# Editing a minibinder against a Candidatus Thermoplasmatota topoisomerase

Target, a topoisomerase from Candidatus Thermoplasmatota (possibly a single domain): MNIEESLDVVEQTIQELIIRNHTIPIIVEGKKDKISLQNLGIKGEIIIYNKGKSLTDFCDWIAKSNAEVIILTDWDRRGGMLCHRMMELFNGRVAYDTAFREIFAKHTMIKTVEGMDSWLQTMNKMIDQ

Starting binder: MSSKELKETKARIREIIGDLAFTVLQIEQAKKAAEEDIASGAGNYSQDDVSALSKAIDATAATIKSLKGLL

Here is the predicted structure of the unmutated complex.
């Protein structure tokens, strides 16, 4: 992996995410994921998956108020299965965008949204000299 | 060295730098966990262990800096 190239791609992707999130909510798995994104400069709506509901009920609730969402669950096994289930439930009802998740998975070697803030800080410190 | 060999060597060095940068992140995570263990009173780690992890981070960062000088 060319880590300098990956850092550039991730930084650009975060800026695009910030812009998209002005009008499009991001779905994450937990509070620590939300905090990580806020530390990266995300200021729009971030929706935490509510484990007190079934996934079907959660996605129905999202669809009542949203025409488009960004799915940003973790890219470990569970997060990937959750992402896939959300896509199935949103299909035909809500436009969903998984491209940010795919880019972060490809370029960071970490498996979680929670880890993104620390990844960016460390890579900038180690690479930007 | 041939132009091909130079490109291959620099690519190998860039890959090593990337692996070391990720290793720094992993050591930082271990240091955070040790700090939380101390704060909770669980007693598995000490401040000496936290200091050793900090020294490992610094040594790894210095290695990255040295390798970057070869690019």
């Amino acid at each position: 992996m060319n880590i300098e190239e990956s850092l550039d791609v991730v930084e650009q992707t975060i800026q695009e995410l910030i812009i998209r999130n002005h009008t499009i909510p991001i779905i994450v798995e937990g509070k620590k994921d939300k905090i990580s994104l806020q530390n990266l400069g995300i200021k729009g709506e971030i929706i935490i998956y509510n484990k007190g509901k079934s996934l079907t009920d959660f996605c129905d609730w999202i669809a009542k108020s949203n025409a488009e969402v960004i799915i940003l669950t973790d890219w470990d096994r569970r997060g990937g299965m959750l992402c896939h289930r959300m896509m199935e439930l949103f299909n035909g009802r809500v436009a969903y965008d998984t491209a940010f998740r795919e880019i972060f998975a490809k370029h960071t070697m970490i498996k979680t949204v929670e880890g993104m803030d620390s990844w960016l800080q460390t890579m900038n410190k180690m690479i930007d000299q | 060295m041939s132009s091909k060999e130079l490109k291959e060597t620099k690519a190998r060095i860039r890959e090593i730098i990337g692996d070391l940068a990720f290793t720094v992140l992993q050591i930082e995570q271990a240091k955070k966990a040790a700090e939380e263990d101390i704060a909770s009173g669980a007693g598995n780690y000490s401040q000496d262990d936290v200091s050793a992890l900090s020294k490992a981070i610094d040594a790894t960062a210095a290695t990255i800096k040295s390798l970057k000088g070869l690019l």

All structures and binding outcomes here came from a predictive model rather than from measurement.

## Binder side chains around target Met126 and Thr122

The first mutant, A61L with K65R, came out behind the starting design in the prediction. On the binder's second helix, Ala61 had rested against target Met126, while Lys65 only grazed Gln129. The model could not place the mutant reliably, so its contacts were unknown. Leucine may have crowded a spot suited to a methyl group, though the arginine could also have contributed.

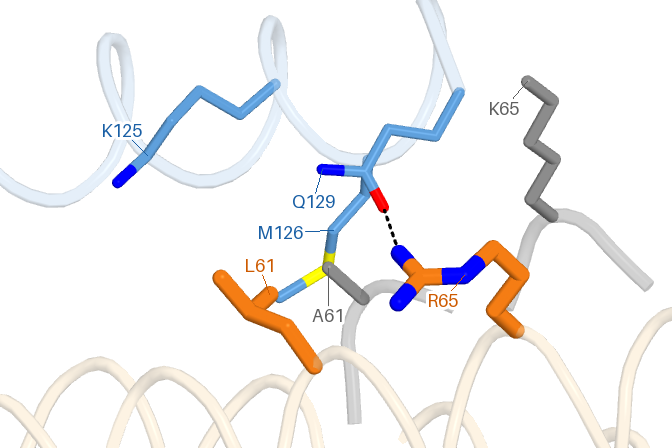
Binder edits A61L and K65R near target Lys125, Met126 and Gln129, with old side chains gray, new ones orange and target residues blue. Dashes in these pictures mark polar contacts in a single prediction; the description keeps to bonds found in a majority of the models.

With R14A and A61I, predicted affinity was lower. Arg14, on the first helix, had just brushed target Met1 and Asn2, and no dependable complex emerged. Both larger replacements for Ala61 had now lost ground, suggesting limited room beside Met126, although neither was tested alone.

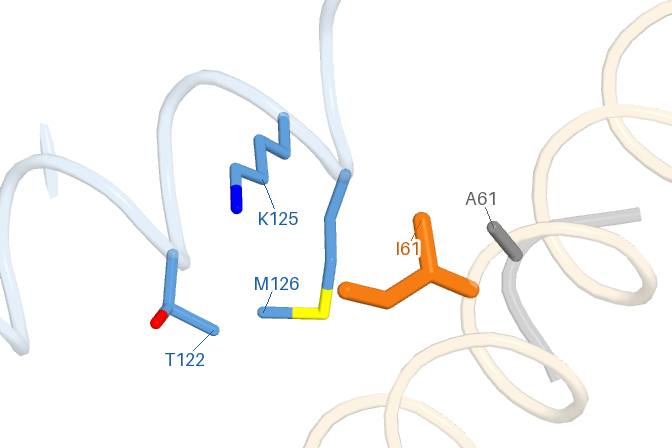
Binder edit A61I beside target Thr122, Lys125 and Met126.

The E15I and L25T mutant was less likely to bind, by the model. Glu15 had scarcely reached target Met1, but Leu25 had lain across Ser118, Trp119 and Thr122. The new placement was uncertain; a shorter, more polar threonine would plausibly cover less of that patch.

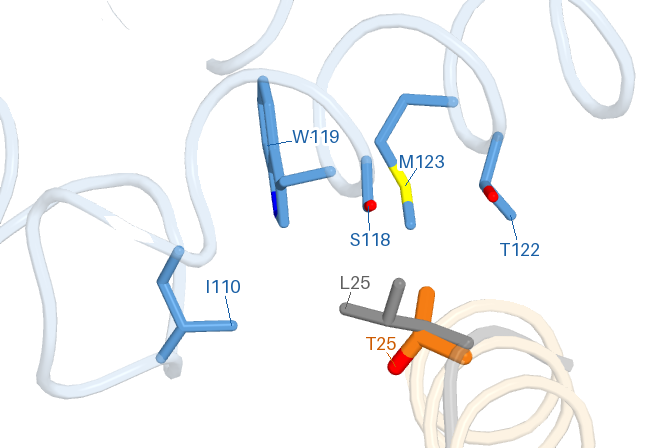
Binder edit L25T, overlaid on the earlier pose, with target Ile110, Ser118, Trp119, Thr122 and Met123.

V24D with E28Q also fell behind in the prediction. Val24 had contacted target Thr122 and Met126, and Glu28 had leaned on Thr122 and hydrogen-bonded to it. The model settled on no clear arrangement. Glutamine can still hydrogen-bond, so a charged aspartate against the greasy methionine seemed the likelier cost.

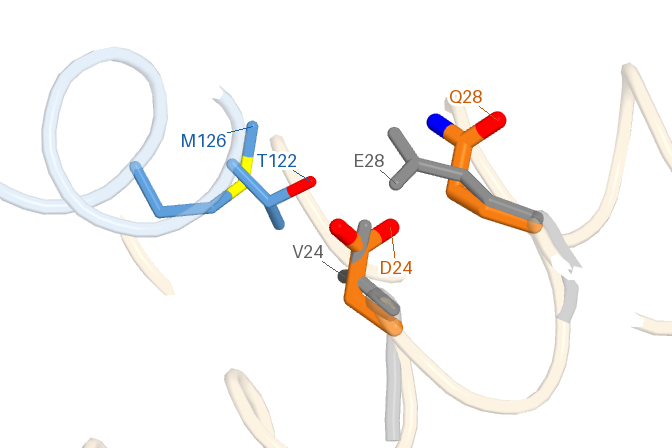
Binder edits V24D and E28Q, overlaid on the earlier pose, with target Thr122 and Met126.

## The target's N-terminus, loop and helix face

Pairing R14Y with F22Q lowered predicted affinity. Arg14 had been marginal to the interface, whereas Phe22 had rested on Met109 in a target loop. Giving up that nonpolar contact for a polar amide was a possible cause, but the modelled complex was too uncertain to confirm it.

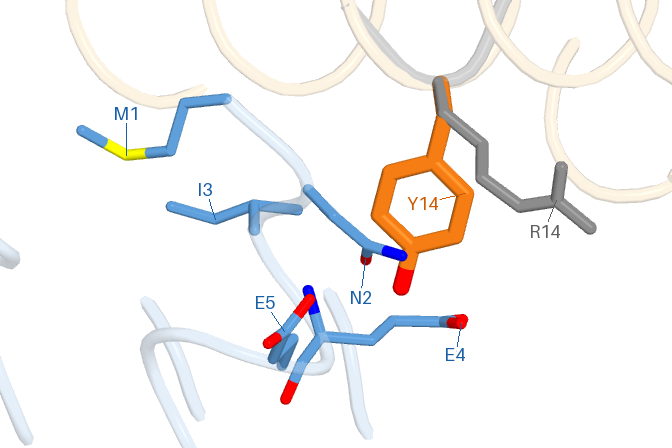
Binder edit R14Y, overlaid on the earlier pose, with target Met1, Asn2, Ile3, Glu4 and Glu5.

E28F and K65I made the binder less likely to bind, by the model, which found no trustworthy placement. Phenylalanine could not supply Glu28's side-chain hydrogen bond to target Thr122, and isoleucine put a greasy group where Lys65 had hardly met the target.

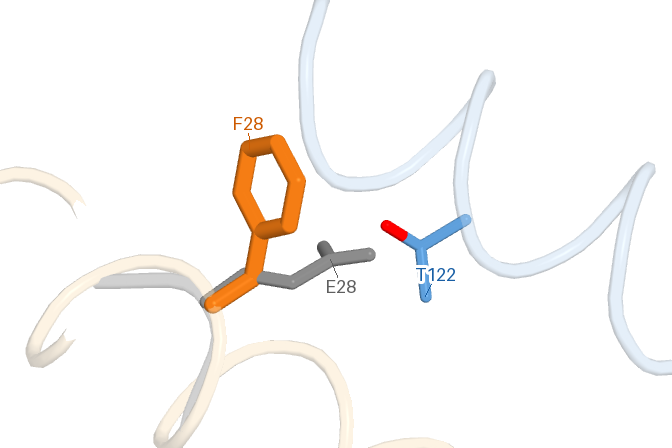
Binder edit E28F, overlaid on the earlier pose, with target Thr122.

For A21I with K65Y, predicted affinity was lower. Ala21 had nestled against target Met123 and Met126, where a branched side chain might have held the helices apart. With no reliable complex, that effect could not be separated from the tyrosine's.

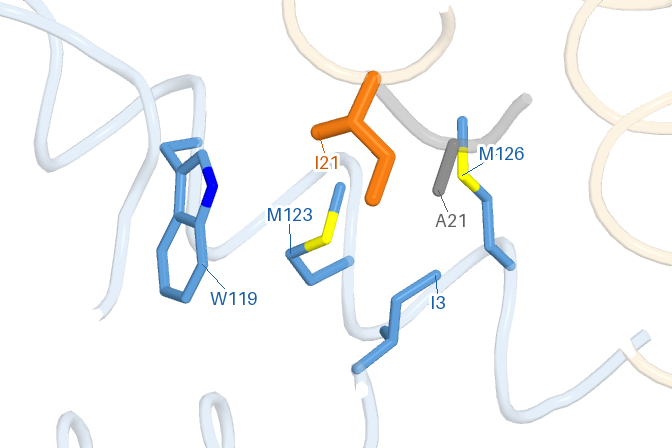
Binder edit A21I among target Ile3, Trp119, Met123 and Met126.

L25W with K65S came out far ahead in the prediction. Trp25 kept the leucine's contacts with target Ser118, Trp119 and Thr122, reached Ile110 as well, and hydrogen-bonded to Ser118. Tryptophan suits such a mixed patch because it offers both a broad nonpolar face and an NH donor. Binder Ala21 also gained contact with Ile127, and Phe22 with Trp119, while Ser65 made no lasting contact. The structure pointed to the tryptophan, although the edits were not separated. Both were carried forward as the working design.

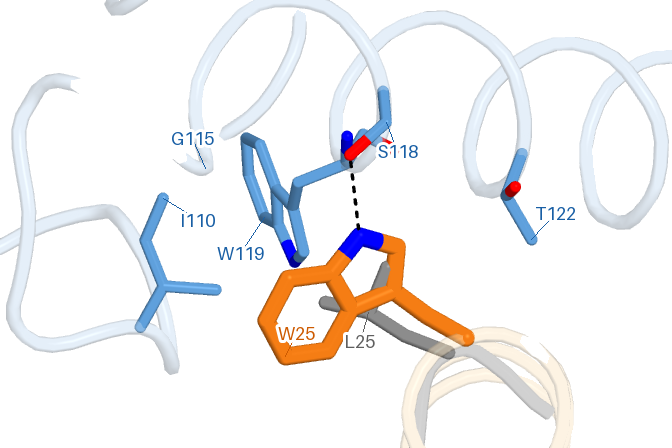
Binder edit L25W with target Ile110, Gly115, Ser118, Trp119 and Thr122.

Adding L6E and G18A raised predicted affinity. Gly18 had only skimmed target Ile3, Met109, Met123 and Ile127, whereas Ala18 settled against Ile3. Alanine adds a methyl group and favors a helix more than glycine does, and either property could have helped. Position 6 had no persistent target contact before or after, so its share was unclear. Both edits joined the working design.

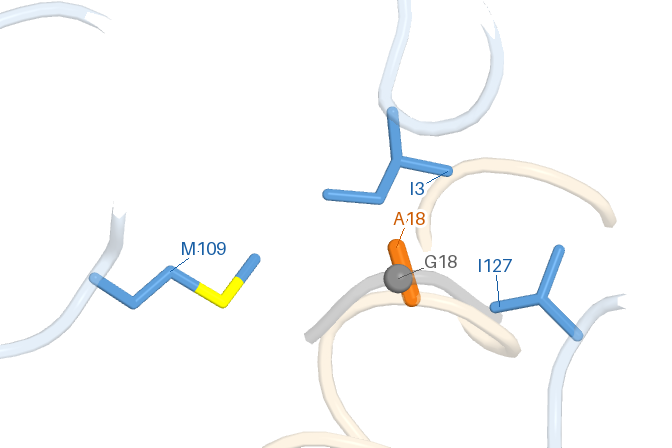
Binder edit G18A near target Ile3, Met109 and Ile127.

## The target's C-terminus and the neighboring nonpolar surface

The E28M and K68H mutant was much less likely to bind than the working design, by the model. Binder Lys68 had hydrogen-bonded to the backbone of target Met126 and Ile127 while lying along Ile127 and Gln129. A lysine's positive tip suits the free carbonyls at the end of a helix. The edits altered both this anchor and Glu28's bond to Thr122, and no credible complex was predicted.

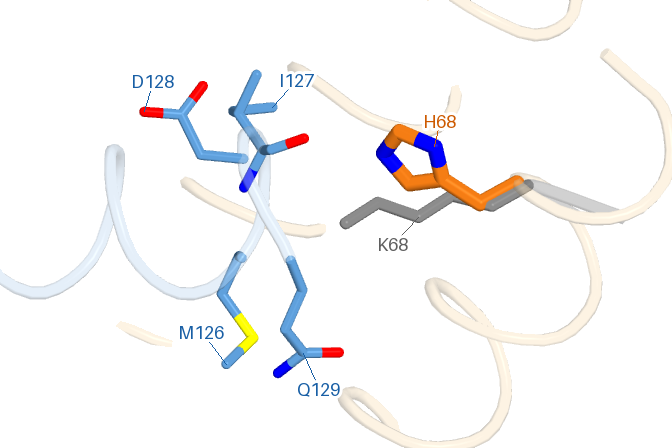
Binder edit K68H, overlaid on the earlier pose, with target Met126, Ile127, Asp128 and Gln129.

A21V with F22M came out behind in the prediction. Val21 kept the alanine's contacts with target Met123 and Met126. Met22 stayed on Met109 but exchanged Trp119 for Ile110, and binder Ala18 lost Ile3. Glu28 gained a salt bridge to target Lys125, and Ala61 a backbone hydrogen bond to Gln129, yet these did not compensate. Extra bulk at 21 or the missing ring at 22 may have loosened the nonpolar fit.

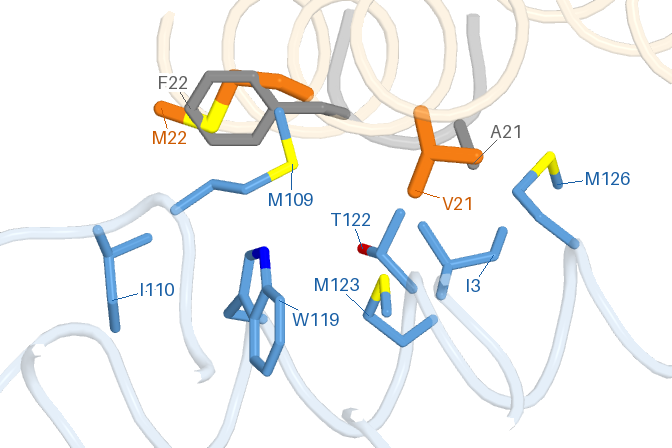
Binder edits A21V and F22M with target Ile3, Met109, Ile110, Trp119, Thr122, Met123 and Met126.

Predicted affinity dropped with A18E and I64V. Glu18 still touched target Ile3 but brought a charge into nonpolar surroundings. Val64, a carbon shorter than isoleucine, only just reached Met126, against which Ile64 had fitted closely. Either change could have accounted for the decline.

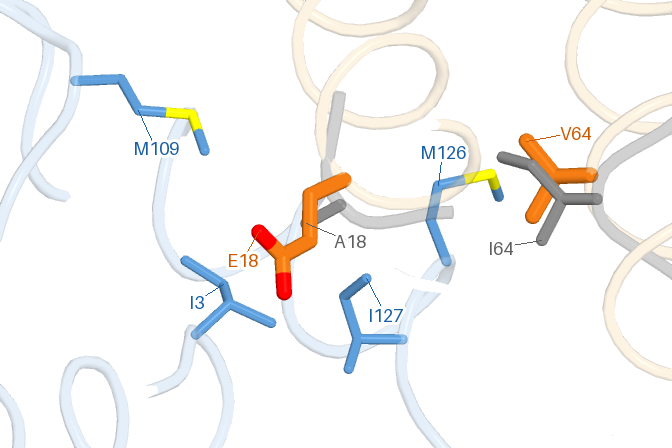
Binder edits A18E and I64V with target Ile3, Met109, Met126 and Ile127.

V24F with K68H landed far behind in the prediction. Phe24 contacted target Thr122 and Met126 as valine had, but binder Glu28 no longer leaned on Thr122. His68 stayed against Ile127 and Gln129 and kept the backbone hydrogen bond to Met126, while losing the one to Ile127. Shorter and usually uncharged, histidine probably capped the helix less well, though the bulky phenylalanine may have shared the blame.

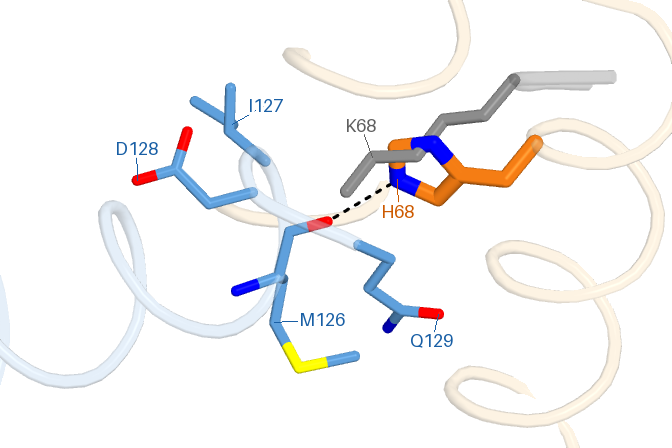
Binder edit K68H beside target Met126, Ile127, Asp128 and Gln129.

By the model, Q29R with K68I was far less likely to bind. Gln29 had made only glancing contact with target Ser118, and the mutant's placement was unresolved. An isoleucine side chain cannot donate hydrogen bonds, so losing Lys68's hold on the target backbone was the more obvious suspect.

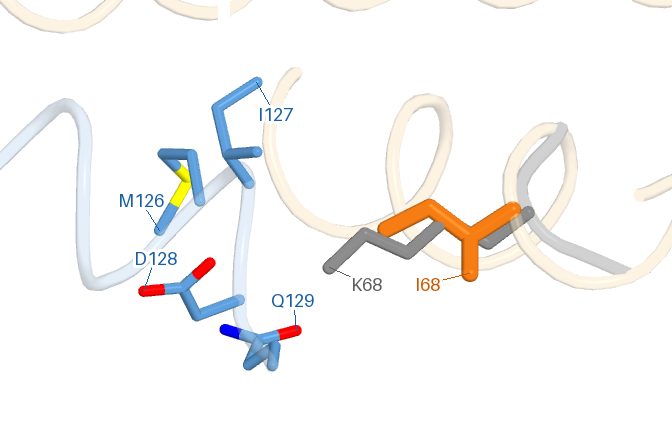
Binder edit K68I, overlaid on the earlier pose, with target Met126, Ile127, Asp128 and Gln129.

E28T and K68W together gave much lower predicted affinity, again without a dependable complex. Threonine may have been too short to reach target Thr122, and tryptophan lacked lysine's charge and flexibility. Every mutant that replaced Lys68 had fallen far behind, though each carried a second edit.

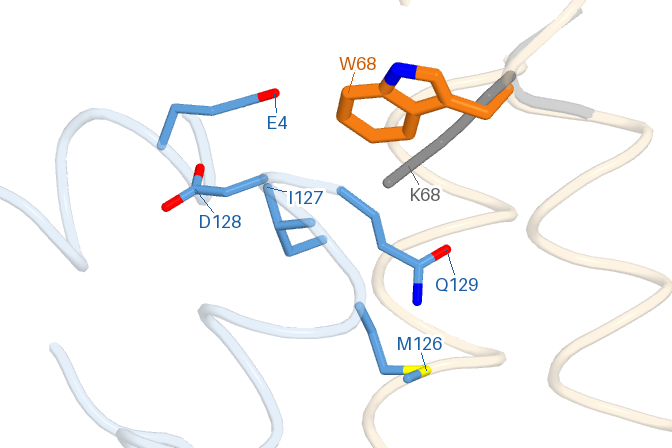
Binder edit K68W, overlaid on the earlier pose, with target Glu4, Met126, Ile127, Asp128 and Gln129.

## The patch around target Trp119

F22Y with W25E came out far behind in the prediction. Phe22 had lain against target Met109 and Trp119, and Trp25 had stretched from Ile110 to Thr122. The model could not position the mutant with confidence. Glutamate offered neither the broad ring nor its NH for Ser118, which seemed a greater disruption than the tyrosine's added hydroxyl.

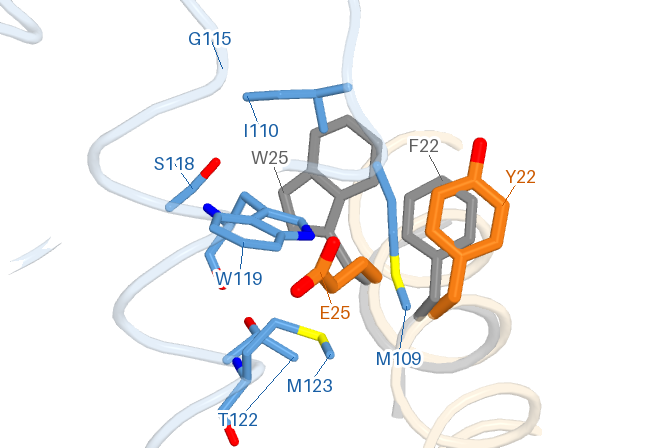
Binder edits W25E and F22Y, overlaid on the earlier pose, with target Met109, Ile110, Gly115, Ser118, Trp119, Thr122 and Met123.

## What the target asks of a binder

The best design carried L6E, G18A, L25W and K65S. It came out far ahead of the start in the prediction, with a confidently modelled interface.

Final binder: MSSKEEKETKARIREIIADLAFTVWQIEQAKKAAEEDIASGAGNYSQDDVSALSKAIDATAATISSLKGLL

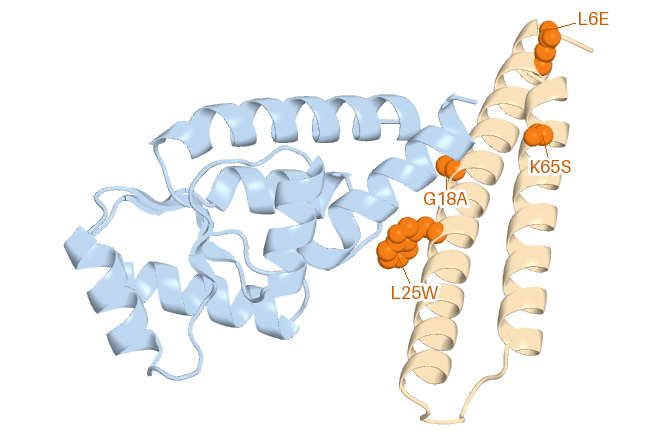
The whole final complex, with the target pale blue, the binder pale orange and side chains that differ from the start as orange spheres.

Since all edits came in pairs, preferences at single positions remained inferences. The predictions favored a mostly nonpolar binder face against the target's C-terminal helix and the loop before it. Aromatic side chains suited the area around target Trp119, with binder Trp25 reaching Ile110 and bonding to Ser118, and Phe22 covering Met109. Small alanines suited position 18 against Ile3, and positions 21 and 61 against Met126, which Val24 and Ile64 also flanked. Long polar side chains held the edges, with Glu28 bonding to Thr122 and Lys68 to the backbone at the helix's end.

The predictions argued against enlarging positions 21, 24 or 61, placing acids at 18, 24 or 25, shrinking 25 or 64, and replacing Phe22, Glu28 or, especially, Lys68.